The starting design was a nanobody (VHH) modelled against a TPR domain-containing protein of the IFT80/172/WDR35 type from Tylenchomorpha. The target sequence may be just one domain of that protein.

Target: MVNLAMFKFDRALELALKSNSHLDTVLGYRQRFLEQTGRRETDPKFLKHLSQVEIDWPHIREKIQEDEEKERRAR

Starting nanobody: QVQLQESGGGLVQAGGSLRLSCVASGRGATIDNAVWFRQAPGKERKFVAAIAAENTDFAESVKGRFTISRDNAKNTVHLQMNSLKPEDTAVYYCHSIDFDRKESYWGKGTQVTVSS

Co-folded model of the target and the binder:
């Protein structure tokens, strides 16, 4: 059964590919979600895109940390 | 440091088969995911097949002809290529990601040539 969060990543991937923008961000947030929930990447669709874009892990990690700080402040 | 090595390429006639291997070696090396790409002369590198855990995906042009599998005991991924066509001629590269270390690795490639 597809988790609601996983369905949202599938939709986000589709939109990023269609608009040719924000792909590395979508891929980065998905990987963070998998890490936080103790899951491994098992979807070859996402794996192929991760390989093709040669994701910039340091940049994505920095962006995620900024978003976490903003979310923490907004509570 | 992890290294990937492709093997199994060569010259084959149309309709033939080849089995490519991608072997991970080096300190702490494991290969639990892989993506195969190919690049023909003068063209962009294109997706061929991917395996993540037990799940696979294929480019439409190779569906039904290629299969991909993983041998965890040998840190190896195989690409079985059947019913080869001249259009399959390319250098084939494997790529793998170490998600724990946030690193990715490319092999040096293996040439596949399919003659008519």
């Amino acid at each position: 059964m597809v988790n609601l969060a996983m369905f949202k990543f599938d939709r986000a991937l589709e939109l990023a590919l269609k608009s040719n923008s924000h792909l590395d961000t979508v891929l980065g947030y998905r990987q963070r979600f998998l890490e936080q929930t103790g899951r491994r990447e098992t979807d070859p669709k996402f794996l192929k895109h991760l390989s093709q874009v040669e994701i910039d892990w340091p940049h994505i990690r920095e962006k995620i940390q900024e978003d976490e700080e903003k979310e923490r402040r907004a509570r | 440091q992890v290294q990937l090595q492709e093997s199994g390429g060569g010259l084959v006639q149309a309709g033939g088969s080849l089995r490519l291997s991608c072997v991970a070696s080096g300190r702490g090396a494991t290969i639990d995911n892989a993506v195969w790409f190919r690049q023909a002369p003068g063209k962009e590198r294109k997706f061929v097949a991917a395996i993540a855990a037990e799940n696979t995906d294929f480019a439409e042009s190779v569906k039904g002809r290629f299969t991909i599998s993983r041998d965890n005991a040998k840190n190896t991924v195989h690409l079985q290529m059947n019913s080869l066509k001249p259009e399959d001629t390319a250098v084939y590269y494997c790529h793998s990601i170490d998600f724990d270390r946030k690193e990715s690795y490319w092999g040096k490639g293996t040439q596949v040539t399919v003659s008519s």

All the structures and changes in binding described here were predicted by computation, and none was measured. Numbering runs sequentially along each chain, with no antibody scheme applied.

The nanobody sat across a mostly helical surface and a connecting loop. In CDR1, D32 formed a salt bridge with target R40, and N33 and V35 rested against target L47. CDR2 covered target T42 and P44, with its D57 paired with target K48. Framework residues F37, R45 and F47 met the stretch from target K48 to E54. In CDR3, F99 lay among target Q31, E41, L47, L50 and W57, D100 paired with target R40, and K102 reached target E35. Each mutant was built on the working design, meaning the best one so far, and compared with it. Mutations always refer to the nanobody.

K102W, in CDR3, gave a better predicted binder. The lysine had formed a salt bridge with target E35 and leaned on target W57, but it also held a positive charge near target R61. Tryptophan hydrogen-bonded to target E35 and spread its ring against target G28, Q31, W57, R61 and I64. Broader packing and relief from charge repulsion probably outweighed the lost salt bridge. Elsewhere, the backbone of binder R45 gained hydrogen bonds to target S51 and Q52, while binder V35 lost some packing. This became the working design.

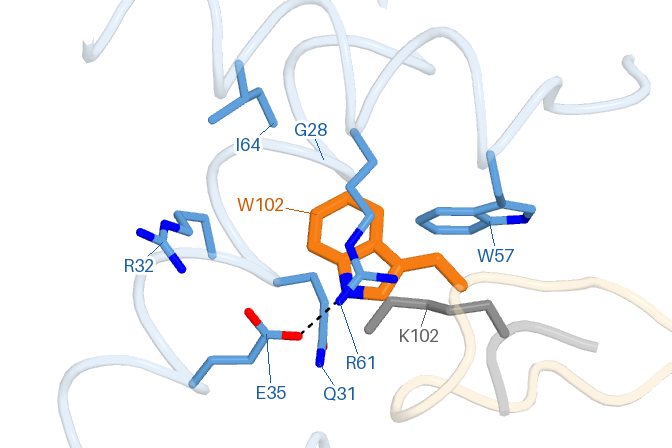
K102W, with the old side chain in gray, the new one in orange, and target residues including Q31, E35, W57 and R61 in blue. In every panel, a dashed line is a polar contact in that particular model; only those that persist from model to model count as bonds in the text.

Combining I97V and W102Y in CDR3 produced a far poorer predicted binder. Valine touched target W57, as isoleucine had. Tyrosine kept the hydrogen bond to target E35 and the contacts with target W57 and R61, but no longer reached target G28, Q31 or I64. The smaller ring seems the likely cause, although this pair could not separate the two mutations. Neither was kept.

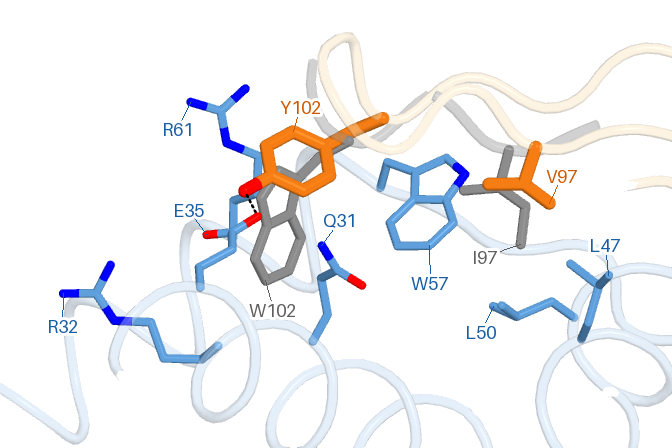
W102Y and I97V, shown with target Q31, E35, L50, W57 and R61.

The mutant carrying A50V and I97V was a better predicted binder. In CDR2, A50 had only grazed target P44, whereas valine settled against both P44 and L47, a nonpolar patch suited to a small branched side chain. Position 97 again stayed on target W57. Binder H95 gained contact with target L50, and binder F99 with target W57. Filling the space at position 50 is a plausible explanation, but neither mutation was tested alone. Both went into the working design.

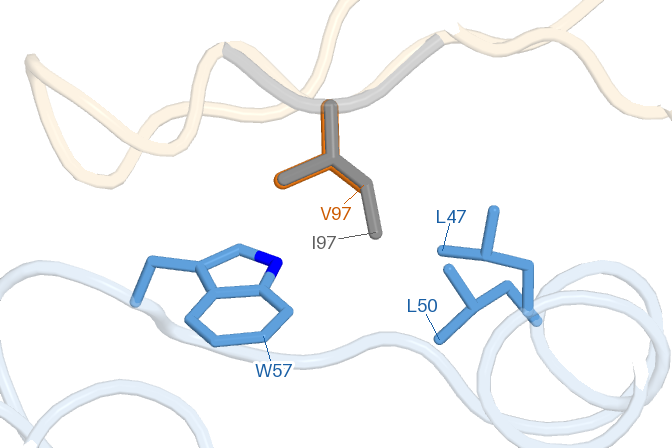
I97V beside target L47, L50 and W57.

With W102R, the design became a much poorer predicted binder. The tryptophan had by now added target R32 and I60 to its neighbours. Arginine restored a salt bridge to target E35, but its packing shrank to target W57 and R61, and it put positive charge back beside that R61. The salt bridge from binder D57 to target K48 also disappeared. Pairing with target E35 apparently could not make up for losing a broad, neutral ring, so W102 stayed.

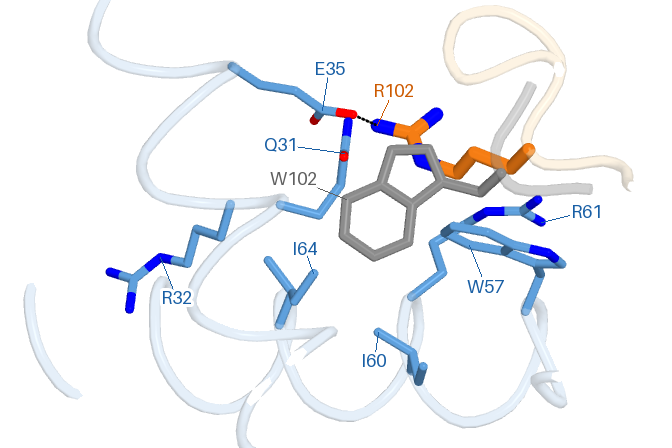
W102R among target Q31, R32, E35, W57, I60, R61 and I64.

A52W and N55L together in CDR2 made a far poorer predicted binder. A52 had nestled against target T42 and P44, while N55 hydrogen-bonded to the backbone of target T42 and also touched P44. The mutant could not be placed reliably on the target, so there were no new contacts to interpret. Tryptophan may have been too bulky, and a leucine side chain cannot make that hydrogen bond, but either or both could have been responsible. The pair was dropped.

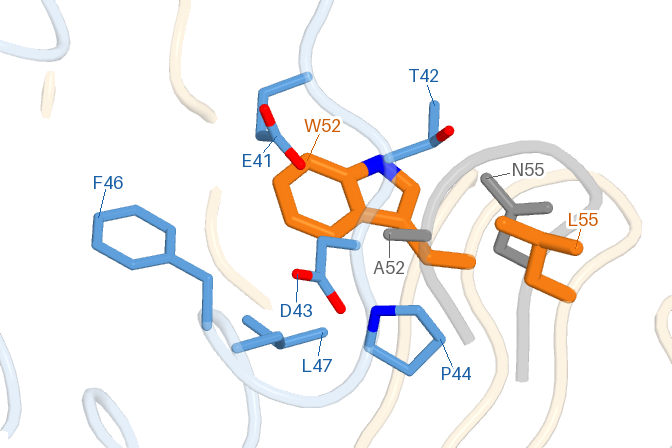
A52W and N55L near target E41, T42, D43, P44 and L47.

Pairing V97I with W102L yielded a markedly poorer predicted binder. Isoleucine added contact with target L50 while keeping target W57. Leucine touched target Q31, W57 and R61 and made a backbone hydrogen bond to that R61, but gave up target G28, R32, E35, I60 and I64. Read alongside the other variants at 102, this suggested that hydrophobicity alone was insufficient and that the size and shape of the indole mattered. A contribution from V97I could not be excluded, and neither mutation was retained.

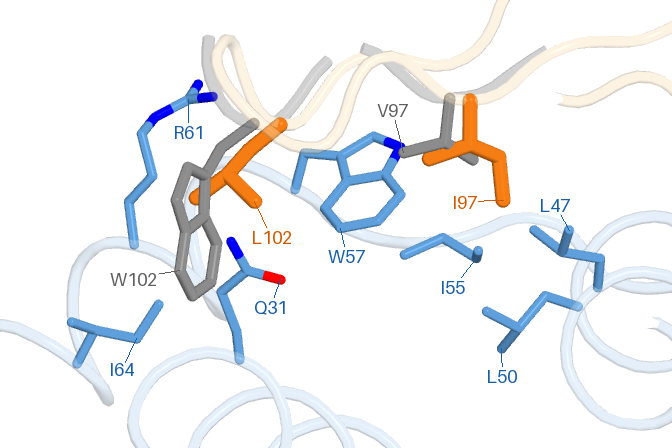
W102L and V97I, with target Q31, L50, W57, R61 and I64.

V50K left the design a far poorer predicted binder. Valine had rested on target P44 and L47, and with lysine no dependable bound arrangement emerged. A long, charged side chain presumably suited this nonpolar patch badly, particularly with the positive target K48 close by. V50 remained.

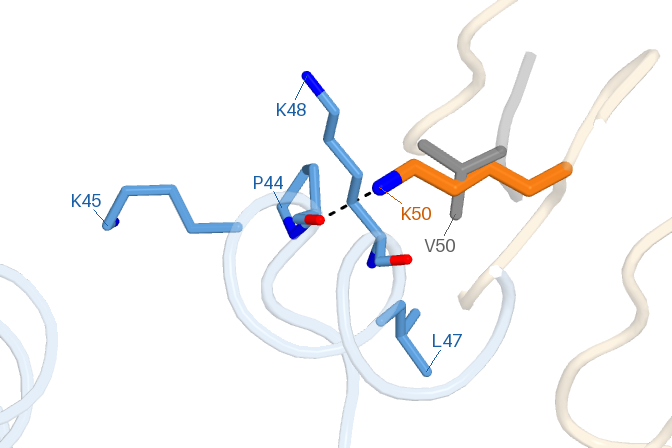
V50K next to target P44, K45, L47 and K48.

The CDR1 mutant N33S was a poorer predicted binder. Asparagine had lain against target L47, which the shorter serine hardly reached. Binder F99 also lost target E41, and binder W102 lost target R32. Polar side chains can contribute through shape, and the reach of asparagine seemed useful here, so it was kept.

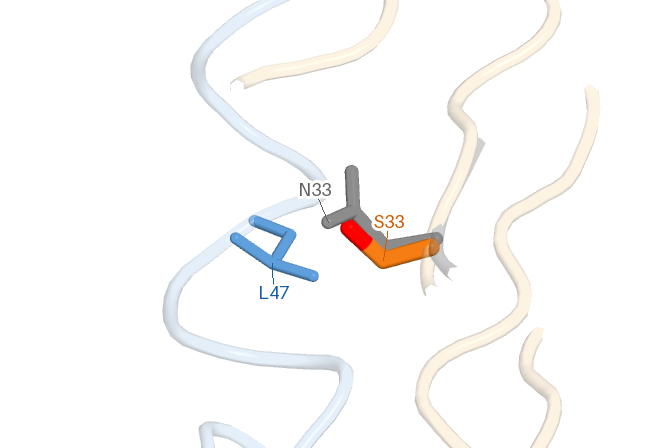
N33S and target L47.

A52Q made neither a better nor a poorer predicted binder. Alanine had touched target T42 and P44. Glutamine kept those, extended to target E41, D43 and L47, and hydrogen-bonded to the backbone of that E41. The cost of ordering a flexible polar side chain and stripping away its water may have cancelled the added contacts. The working design retained A52.

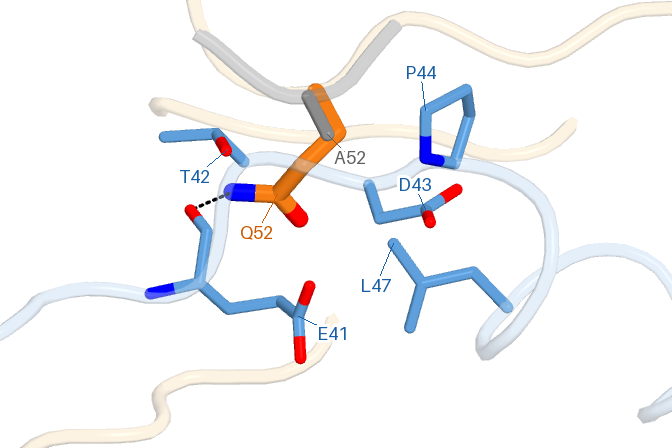
A52Q alongside target E41, T42, D43, P44 and L47.

Predicted binding was about the same with A53S. Alanine and serine both sat against target T42, and the added hydroxyl found no hydrogen-bond partner on the target, which fitted the lack of change. The mutation was not carried forward.

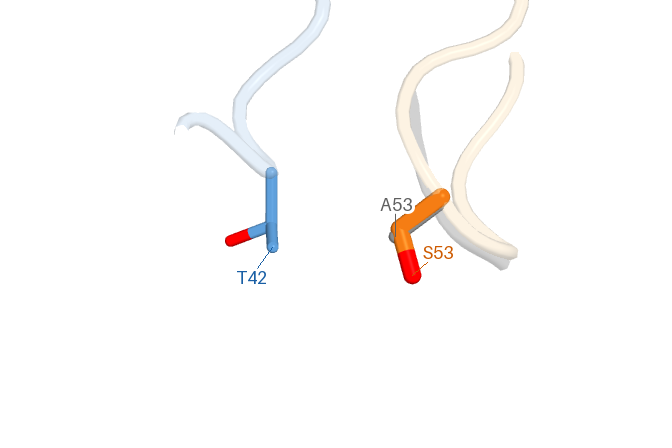
A53S beside target T42.

D57S, in CDR2, gave a comparable predicted binder. The aspartate's salt bridge to target K48 was lost, and serine only brushed target P44. Meanwhile binder W106 picked up target E54, and binder W102 lost target R32. Surface salt bridges often contribute little because water competes for both charges, and this one appeared dispensable. With nothing gained overall, D57 stayed.

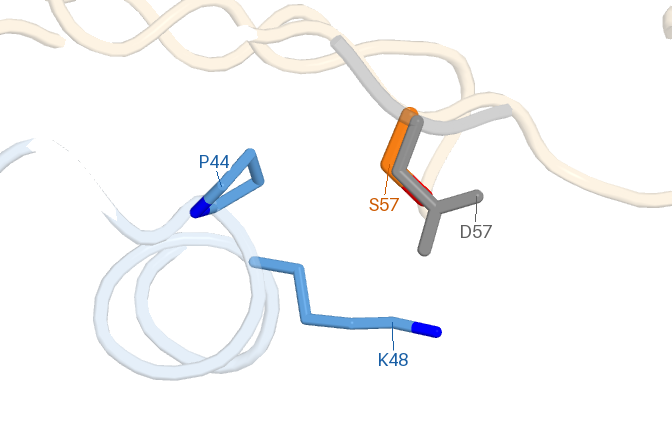
D57S with target P44 and K48.

The double mutant V50T and E103F was roughly level with the working design as a predicted binder. Threonine, close to valine in shape, kept target P44 and exchanged target L47 for K48. In CDR3, E103 had scarcely met target W57, and phenylalanine likewise only skimmed target W57 and P58. Both mutations may have been tolerated, though opposing effects could also have cancelled. Neither was adopted.

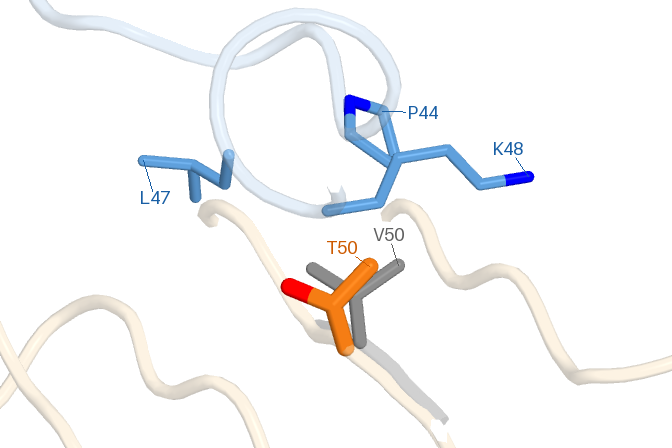
V50T near target P44, L47 and K48.

A much poorer predicted binder came from V97M. Methionine contacted target W57 just as valine had, so the local contacts did not explain the drop. Elsewhere, binder R45 lost its backbone hydrogen bond to target Q52, binder A52 lost target P44, and binder D57 lost its salt bridge, although some new packing appeared, including binder F99 against target L50. The longer side chain may have shifted how the nanobody sat. V97 was retained.

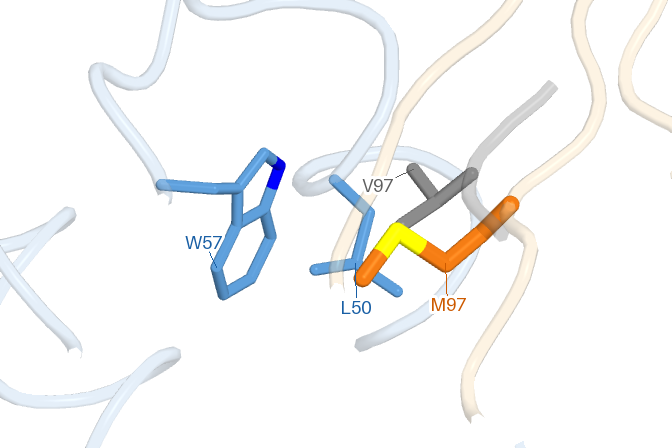
V97M with target L50 and W57.

S104G, in CDR3, made the design a better predicted binder. Serine had hydrogen-bonded to target W57, while glycine made only glancing contact with it, and nothing else in the interface changed. The contacts therefore did not account for the gain. Glycine may have let the loop adopt a more comfortable backbone shape near W102, but that is conjecture. The mutation joined the working design.

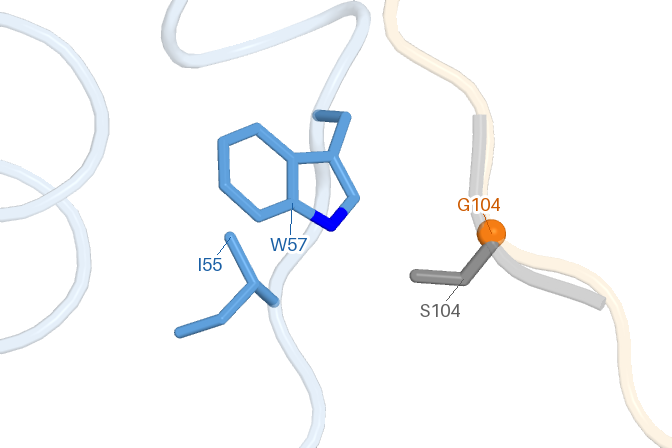
S104G beside target I55 and W57.

With D57Y, the nanobody was a far poorer predicted binder. Aspartate had paired with target K48, and the tyrosine mutant gave no trustworthy model of the complex. Since serine had removed the same salt bridge without apparent cost, the bulk of the ring was a likelier problem than the missing charge. D57 was kept.

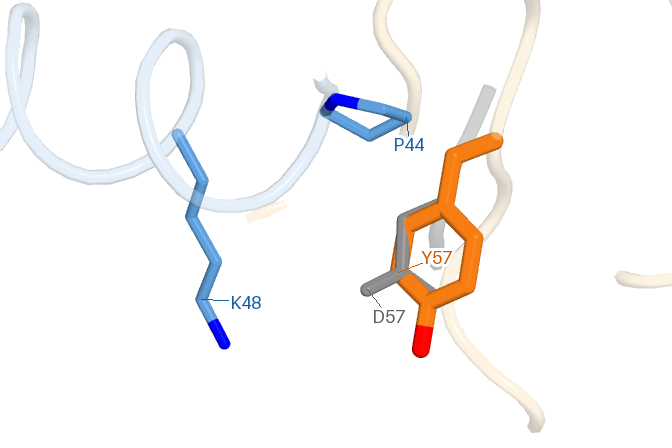
D57Y near target P44 and K48.

T56S, in CDR2, left predicted binding essentially unchanged. Both side chains lay at the fringe of target P44, so the missing methyl group probably mattered little. Binder F99 lost its contact with target E41 without evident penalty. The working design kept T56.

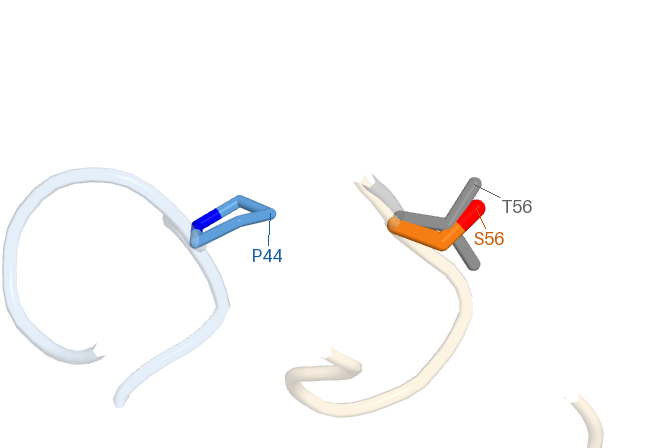
T56S and target P44.

The best design overall carried A50V, I97V, K102W and S104G. It was a far better predicted binder than the starting nanobody, and its interface was modelled with confidence.

Final nanobody: QVQLQESGGGLVQAGGSLRLSCVASGRGATIDNAVWFRQAPGKERKFVAVIAAENTDFAESVKGRFTISRDNAKNTVHLQMNSLKPEDTAVYYCHSVDFDRWEGYWGKGTQVTVSS

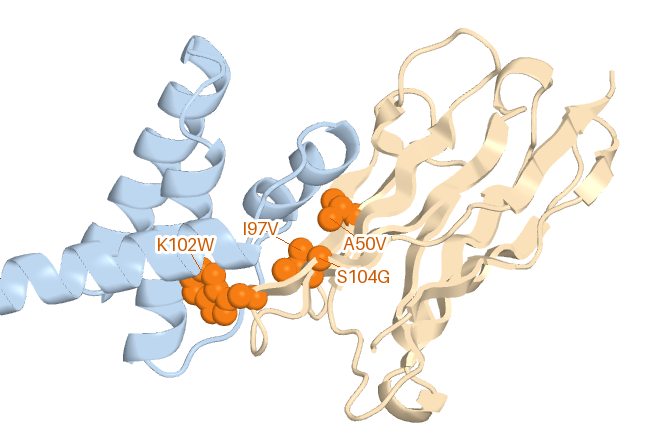
The final complex, with the target in pale blue, the nanobody in pale orange, and side chains that differ from the start as orange spheres.

For this target, the predictions most clearly favored tryptophan at binder position 102, where it spanned the helical surface around target Q31, W57, R61 and I64 and hydrogen-bonded to target E35. Lysine and arginine fared worse there, as did double mutants containing tyrosine or leucine. Nearby, the favored design had a compact valine at 97 and the aromatic F99 against target W57, with glycine at 104. Around target P44 and L47, it used a small branched residue at binder position 50 and asparagine in preference to serine at 33. The salt bridges from binder D32 and D100 to target R40 persisted, though neither they nor F99 were tested by mutation.

Modest changes at binder positions 52, 53, 56 and 57 made little predicted difference, even when they added a hydrogen bond or removed a salt bridge. The predictions argued against positive charge at 50 or 102, methionine at 97, and bulky CDR2 substitutions such as tyrosine at 57 or tryptophan at 52 combined with leucine at 55.